Client: My starting design is a nanobody against a DUF4258 domain-containing protein from Chroococcales.

The target sequence, possibly a single domain, is: MKEVRFSEHSRIKLNLLSARGIFITPEFILETVQFPDKIEISEDNKRIAQKKFNDNLVIRVVYREFSAFFLIITLYPGRISRYEQDTL

The nanobody sequence is: EVQLVESGGGLVQPGGSLRLSCTTSTSLSSISLVGWYRQAPGKQRELVASITSGGRTNYADSMKGRFTISRDNARNTVFLEMNNLTTEDTAVYYCNARKLVSDLTAGSYWGQGTQVTVSS

In silico complex, binder last:
């Protein structure tokens, strides 16, 4: 897997989530991109990797592949539903 | 810069076992993610397993139950234990490390690989 770069926006999102008590490490972002529980691929080389963060939350990581690196664009949490627990 | 050295490859019969080692030049605790990849002749390199600095493991679905990744921080070494091997496991196995080099960048470092051959 190529070098990973974090956009300025993704760093801002980490700080905002931290202020809400959701502490996401760059390590977890790398793990999510490498071994997602689910992945969605869009038309513009944009991908959304999702991984369980804790019993209540998943984290979705939005990234794009370039020739020399992957770029982490943004991330956001989602709540685990009963249906999602059955499929995770 | 992180230097990685793989070892433990060789020739083994079907049903046999091997243990691969990946030794890192820097403290293993400072490396965010170590992964084992493999590349069979004529195929693309594929991710087999990974382990985080905190010890969390991930496995490709096809390897689950047969392969085990582990780490020994004192020896700066990550292991891949491979059991019940088949000819389809024949490949060059590569170790990869991801280490944060800045707040905005995680570098990617590769070893030179170790050959595993499963043949009767």
């Amino acid at each position: 897997m190529k070098e990973v770069r974090f956009s300025e926006h993704s760093r801002i999102k980490l700080n905002l989530l931290s202020a809400r008590g959701i502490f996401i490490t760059p390590e977890f972002i790398l793990e999510t991109v490498q071994f997602p529980d689910k992945i969605e691929i869009s038309e513009d080389n944009k991908r959304i990797a999702q991984k369980k963060f804790n019993d209540n939350l998943v984290i979705r990581v939005v990234y794009r592949e370039f020739s020399a690196f992957f770029l982490i664009i943004t991330l956001y949490p989602g709540r685990i539903s009963r249906y999602e627990q059955d499929t995770l | 810069e992180v230097q990685l050295v793989e070892s433990g490859g060789g020739l083994v019969q079907p049903g046999g076992s091997l243990r691969l080692s990946c030794t890192t030049s820097t403290s293993l605790s400072s490396i965010s993610l170590v992964g084992w990849y493999r590349q069979a002749p004529g195929k693309q390199r594929e991710l087999v397993a990974s382990i985080t600095s905190g010890g969390r493991t991930n496995y490709a679905d096809s390897m689950k139950g047969r392969f085990t990744i582990s780490r020994d921080n004192a020896r700066n070494t990550v292991f891949l234990e491979m059991n019940n091997l088949t000819t389809e496991d024949t490949a060059v196995y590569y170790c990869n490390a991801r280490k944060l080099v800045s707040d905005l960048t995680a570098g990617s470092y590769w070893g030179q690989g170790t050959q595993v051959t499963v043949s009767s």

Numbering is sequential along each chain, with no antibody scheme. How does the design sit?

Consultant: Its CDR3 runs along a target strand, with L104 and A106 making backbone hydrogen bonds to target F6 and V4, while R98 and S108 bond to the backbone at the target's N-terminus. CDR1 and CDR2 meet a target helix carrying E27, L30, E31 and Q34. Framework residues Y37 and L47 also reach target Q34, and L47 rests on target F35. All structures and outcomes here are computed, with no affinity measurements behind them.

Client: What does G to S at position 54 do?

Consultant: Predicted binding is essentially unchanged. This CDR2 glycine has no steady contact, whereas serine makes a backbone hydrogen bond to target E27. Binder S32 loses its packing on that same glutamate, so the changes may cancel. The starting design remains the incumbent, the best so far.

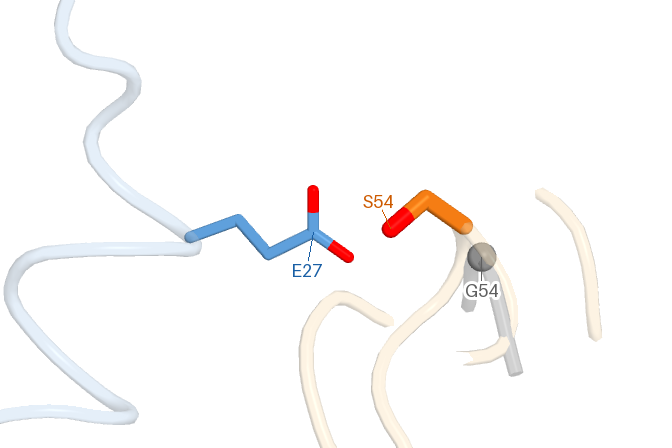
G to S at position 54 beside target E27, with the old side chain gray, the new one orange and target residues blue. Each close-up shows one of several predicted models, with close polar atoms joined by dashes; the text follows the consensus of the predictions, so the two can differ.

Client: And T to I at position 105?

Consultant: That is predicted to impair binding, and threonine stays. In CDR3 it packs against target E3, but the isoleucine variant cannot be placed reliably. Both side chains are branched and suit strands, so the cause is unclear.

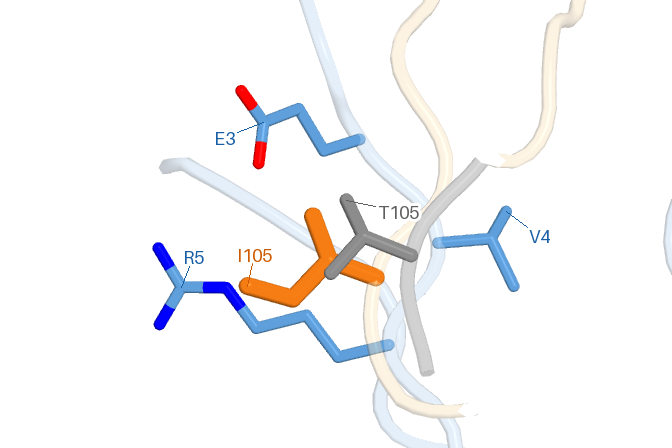
T to I at position 105, with target E3, V4 and R5.

Client: Suppose we combine L to F at position 33, N to W at position 58, Y to W at position 59 and T to R at position 105?

Consultant: The variant scores far below the incumbent and is dropped. Originally, binder L33 packs on target L30 and Q34, N58 bonds to target E31 and K51, Y59 grazes target F35, and T105 meets target E3. Now no dependable pose emerges. Every replacement is larger, which suggests crowding, but none can be blamed individually.

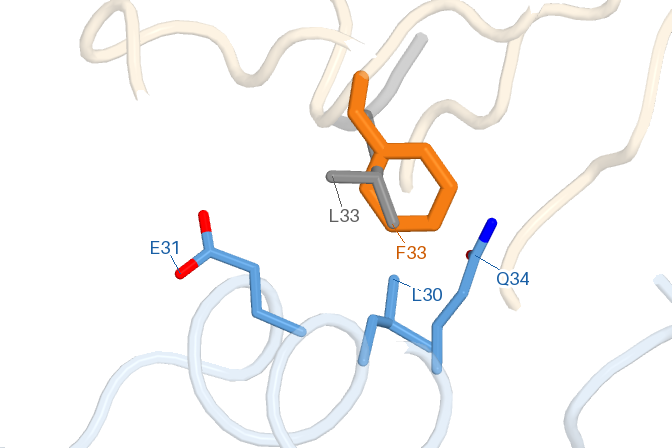
L to F at position 33, with target L30, E31 and Q34.

Client: What about Y to G at position 59?

Consultant: It is expected to hurt, so tyrosine remains. This CDR2 residue only brushes target F35, yet with glycine the binding mode becomes uncertain. That faint contact explains little; perhaps glycine loosens the backbone beside binder N58.

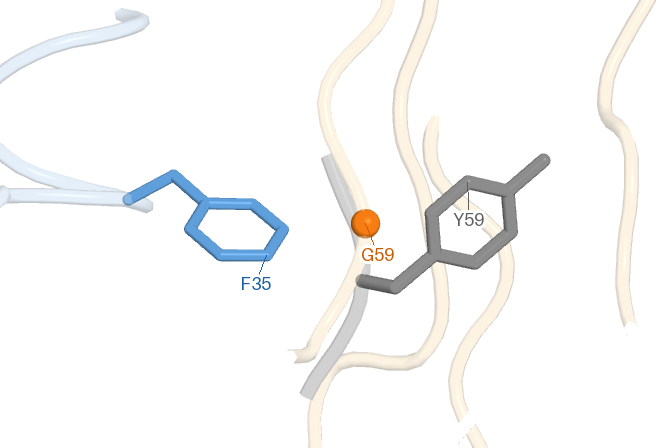
Y to G at position 59, with target F35.

Client: How does L to R at position 104 fare?

Consultant: It is predicted to be severely damaging and is discarded. The CDR3 leucine pairs its backbone with target F6 and packs against target R11. Arginine leaves the docking unresolved, plausibly because it brings a positive charge up against another.

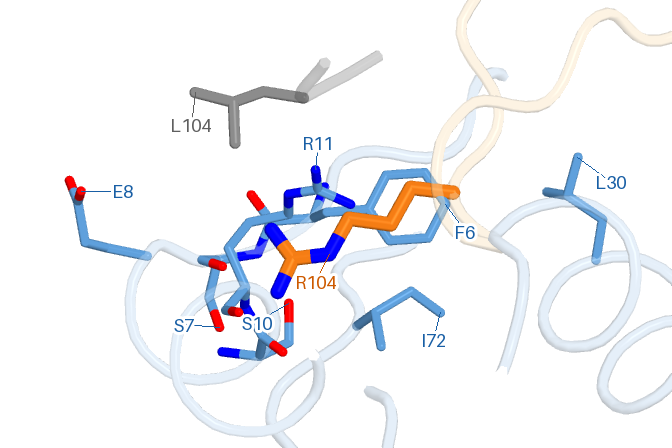
L to R at position 104, laid onto the earlier pose, with target F6, R11 and nearby residues.

Client: And N to M at position 58?

Consultant: This is predicted to weaken binding, so asparagine stays. In CDR2, its amide can donate a hydrogen bond to target E31 and accept one from target K51, while lying against target F35. Methionine lacks that dual ability, which may be why its placement is uncertain.

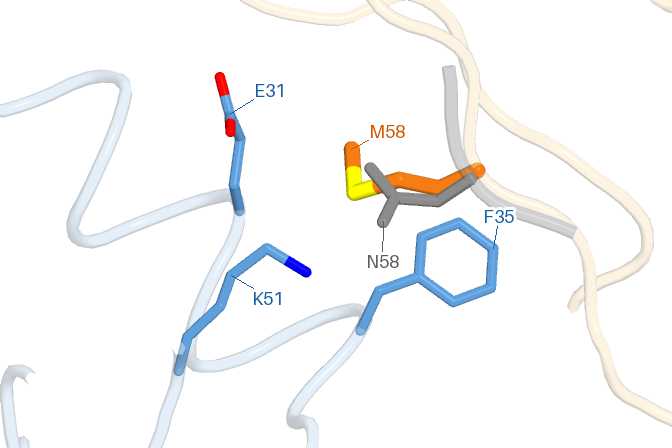
N to M at position 58, with target E31, F35 and K51.

Client: What happens with L to M at position 104?

Consultant: Methionine is predicted to improve binding, and this variant becomes the incumbent. It keeps leucine's backbone pairing with target F6 and its packing on target R11, while binder S50 gains a hydrogen bond to target Q34. A flexible, uncharged chain may settle better along arginine's hydrocarbon stem, though the local contacts show no clear difference.

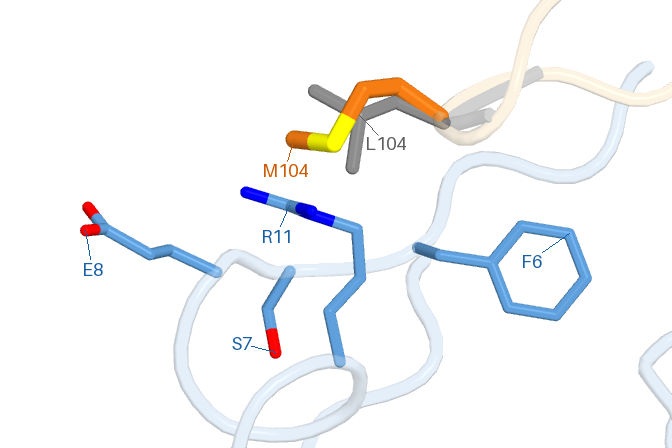
L to M at position 104, with target F6, S7, E8 and R11.

Client: Take M to S at position 104, T to F at position 105, A to H at position 106 and S to L at position 108 together.

Consultant: That set is expected to hurt badly and is not kept. In the incumbent, this CDR3 stretch follows target F6, E3, V4 and M1, largely through hydrogen bonds to their backbone. The variant finds no convincing position. Side chains still have to fit for strands to pair, so the register may be disrupted, but the culprit is unknown.

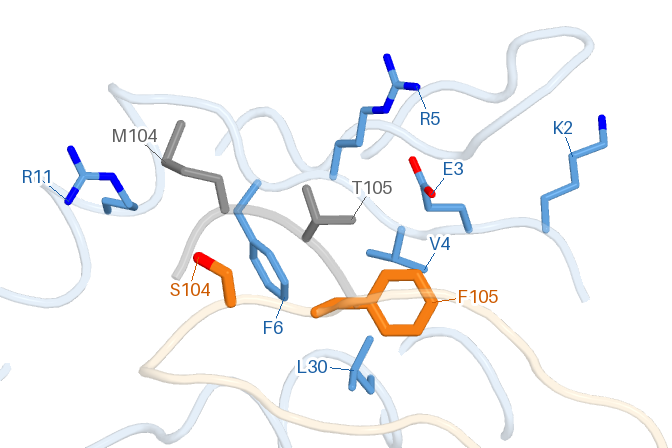
T to F at position 105 and M to S at position 104, laid onto the earlier pose, with target K2 through F6, R11 and L30.

Client: What about R to K at position 56?

Consultant: Lysine scores far below arginine, which stays. This CDR2 arginine packs on target E31 and forms a salt bridge with it. Lysine keeps the charge but yields no trustworthy pose, suggesting that arginine's reach and broad, flat tip matter too.

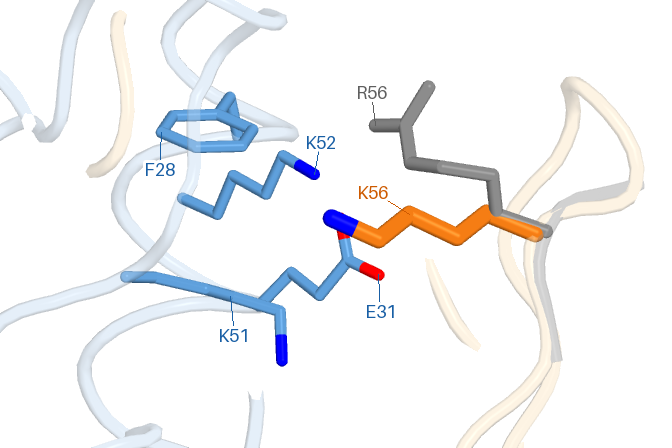
R to K at position 56, laid onto the earlier pose, with target F28, E31, K51 and K52.

Client: And L to Y at position 33?

Consultant: It is predicted to weaken binding sharply, so leucine is retained. That CDR1 side chain lies against L30 and Q34 on the target helix. With tyrosine the complex is poorly defined, perhaps because a rigid ring with a polar tip cannot fit the same space.

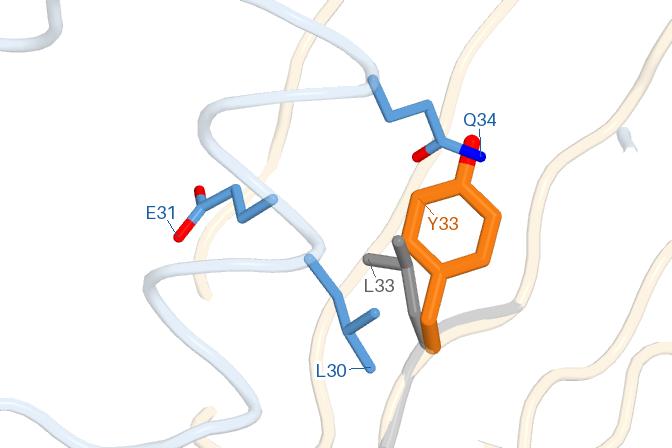
L to Y at position 33, laid onto the earlier pose, with target L30, E31 and Q34.

Client: How does N to E at position 58 compare?

Consultant: It is predicted to be highly damaging and is set aside. Asparagine bonds to both target E31 and K51, while the glutamate variant has no reliable placement. Glutamate could attract the lysine, but it probably repels E31 and cannot donate a hydrogen bond to it.

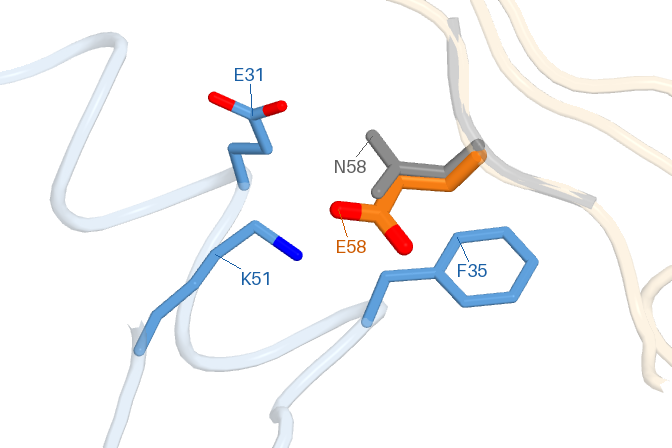
N to E at position 58, laid onto the earlier pose, with target E31, F35 and K51.

Client: What does S to R at position 32 do?

Consultant: The substitution is expected to hurt greatly, and serine stays. This CDR1 residue rests against target E27. Although arginine offers the opposite charge, the binder no longer docks convincingly. Its bulky tip may fit poorly, but the contacts do not settle that.

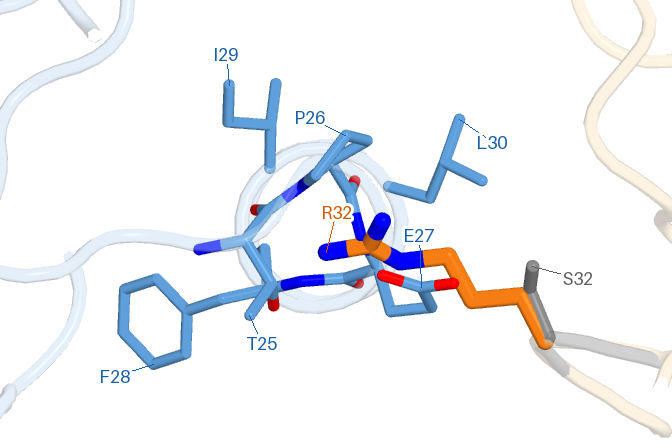
S to R at position 32, laid onto the earlier pose, with target T25 through L30.

Client: And S to R at position 50?

Consultant: This variant scores far below the incumbent and goes no further. The CDR2 serine bonds to target Q34 and sits against target F35. Arginine leaves the pose in doubt, probably because so long a side chain has little room there.

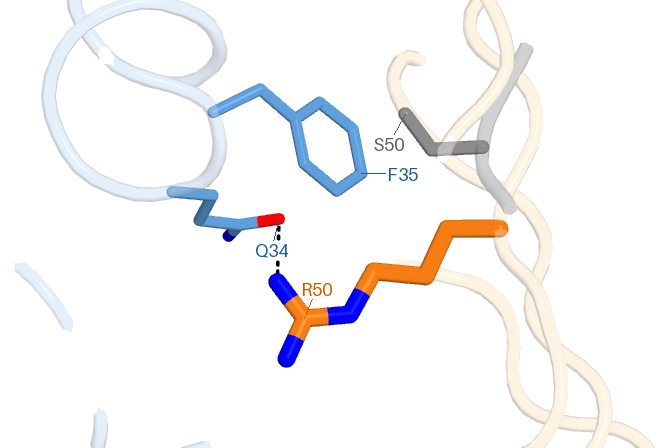
S to R at position 50, with target Q34 and F35.

Client: What about A to D at position 106?

Consultant: Aspartate is predicted to impair binding severely, so alanine remains. In CDR3, alanine pairs its backbone with target V4 and packs on target L30. The variant cannot be positioned with confidence. Burying a charge against that hydrophobic surface is a likely cost.

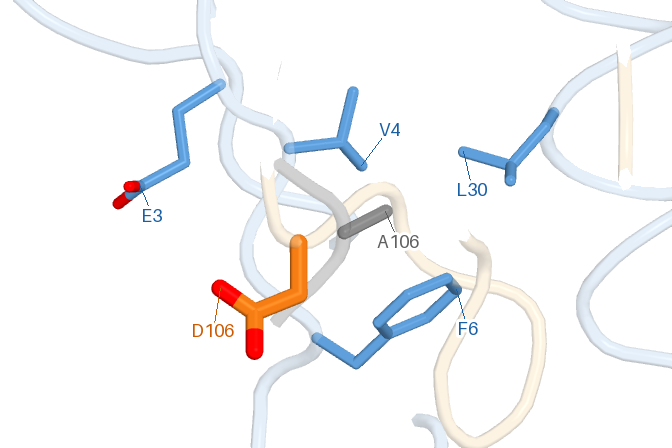
A to D at position 106, laid onto the earlier pose, with target E3, V4, F6 and L30.

Client: How about N to F at position 58?

Consultant: Phenylalanine scores far below asparagine and is not adopted. A ring could in principle stack on target F35, but no credible pose appears. Like methionine and glutamate, it cannot reproduce the amide's bonds to both target E31 and K51, which may explain all three results.

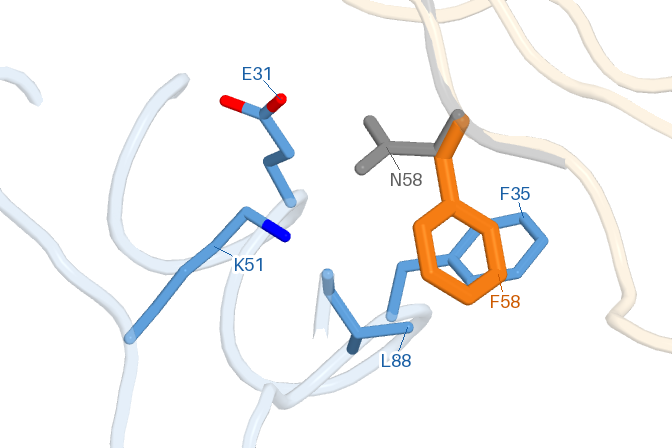
N to F at position 58, laid onto the earlier pose, with target E31, F35, K51 and L88.

Client: Consider S to I at position 32, L to M at position 33, S to G at position 53 and N to G at position 58.

Consultant: Together they are predicted to weaken binding, and the incumbent stands. Binder position 32 shifts from target E27 to L30, position 33 trades target Q34 for E31, and position 53 still only skims target E27. G58 gives up the bonds to target E31 and K51. Elsewhere, binder S50 loses target Q34 and F35, and A106 loses target L30, while Y37 gains a bond to target M1 and R98 reaches target L30. The lost polar contacts may outweigh the gains, but no substitution is isolated.

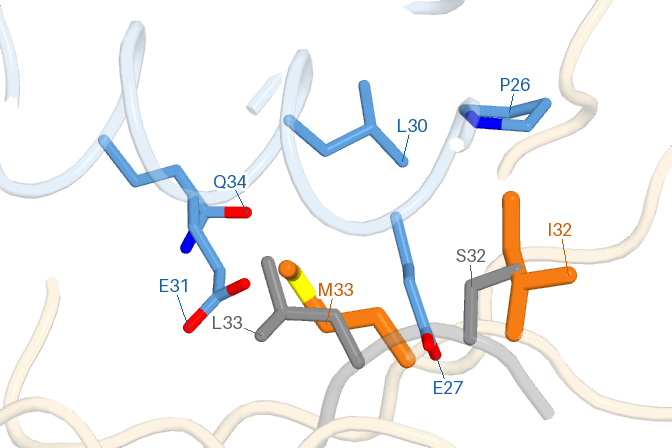
L to M at position 33 and S to I at position 32, with target P26, E27, L30, E31 and Q34.

Client: What happens with R to Y at position 98?

Consultant: It is predicted to strengthen binding greatly, giving a new incumbent. The CDR3 arginine packs on target M1 and bonds to the backbone of target K2. Tyrosine bonds to the backbone of both and packs against target M1, K2, V4 and L30. Binder Y37 and N96 also gain bonds to the target M1 backbone, although binder D103 loses a salt bridge with target R11. The ring probably fills a hydrophobic patch between strand and helix while its hydroxyl holds the N-terminus.

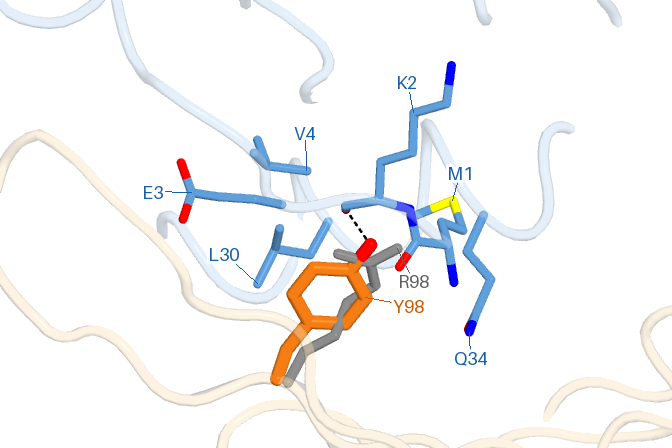
R to Y at position 98, with target M1 through V4, L30 and Q34.

Client: And S to K at position 32, T to S at position 52, D to S at position 103 and T to I at position 105?

Consultant: The combination is predicted to be advantageous and becomes the incumbent. Binder K32 packs on target E27, which serine now only grazes, and their opposite charges may help. S52 keeps threonine's contact with target E27 but loses E31, which binder L33 picks up. Position 103 stays marginal near target F6 and R11, and position 105 still meets target E3. Binder Y37 loses its bond to target Q34, S50 its packing on target F35, and S53 its backbone bond to target E27.

These changes single out no cause. Isoleucine at position 105 scores below threonine when introduced alone into the starting design, so here it may either suit its new surroundings or be offset by the other substitutions.

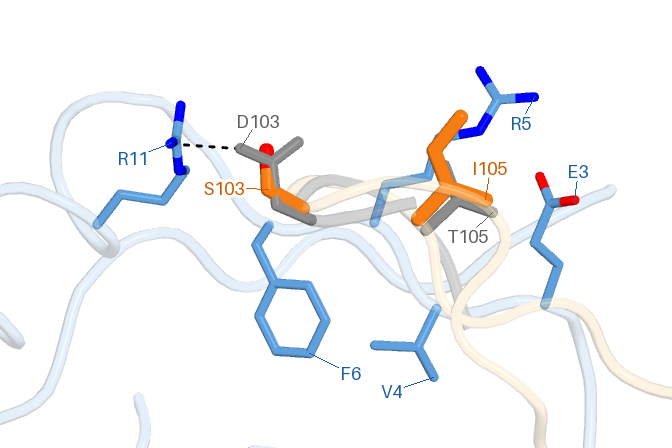
T to I at position 105 and D to S at position 103, with target E3 through F6 and R11.

Client: Which design comes out best overall?

Consultant: That last variant, which scores far above the start and has a confidently predicted interface. It carries K32, S52, Y98, S103, M104 and I105.

Its sequence is: EVQLVESGGGLVQPGGSLRLSCTTSTSLSSIKLVGWYRQAPGKQRELVASISSGGRTNYADSMKGRFTISRDNARNTVFLEMNNLTTEDTAVYYCNAYKLVSSMIAGSYWGQGTQVTVSS

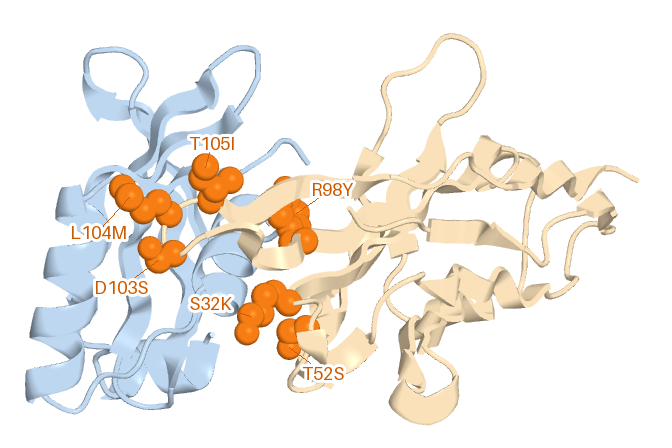
The whole final complex, with the target pale blue, the binder pale orange and side chains that differ from the start as orange spheres.

Client: So what does this target want from a binder?

Consultant: The predictions favor a CDR3 that pairs with the target strand at V4 and F6, with uncharged methionine at binder position 104 and small alanine at 106. They especially favor tyrosine at 98, covering target V4 and L30 while bonding to the N-terminal backbone.

Along the target helix, they favor leucine at binder position 33, small serine at 50, arginine at 56 for target E31, and asparagine at 58 to bridge target E31 and K51. Lysine at 32 and isoleucine at 105 have support only in combination.

They disfavor arginine at binder positions 32, 50 and 104, acids at 58 and 106, tyrosine at 33, methionine or phenylalanine at 58, glycine at 59 and lysine at 56. Throughout, the shape of a side chain appears to matter as much as its charge.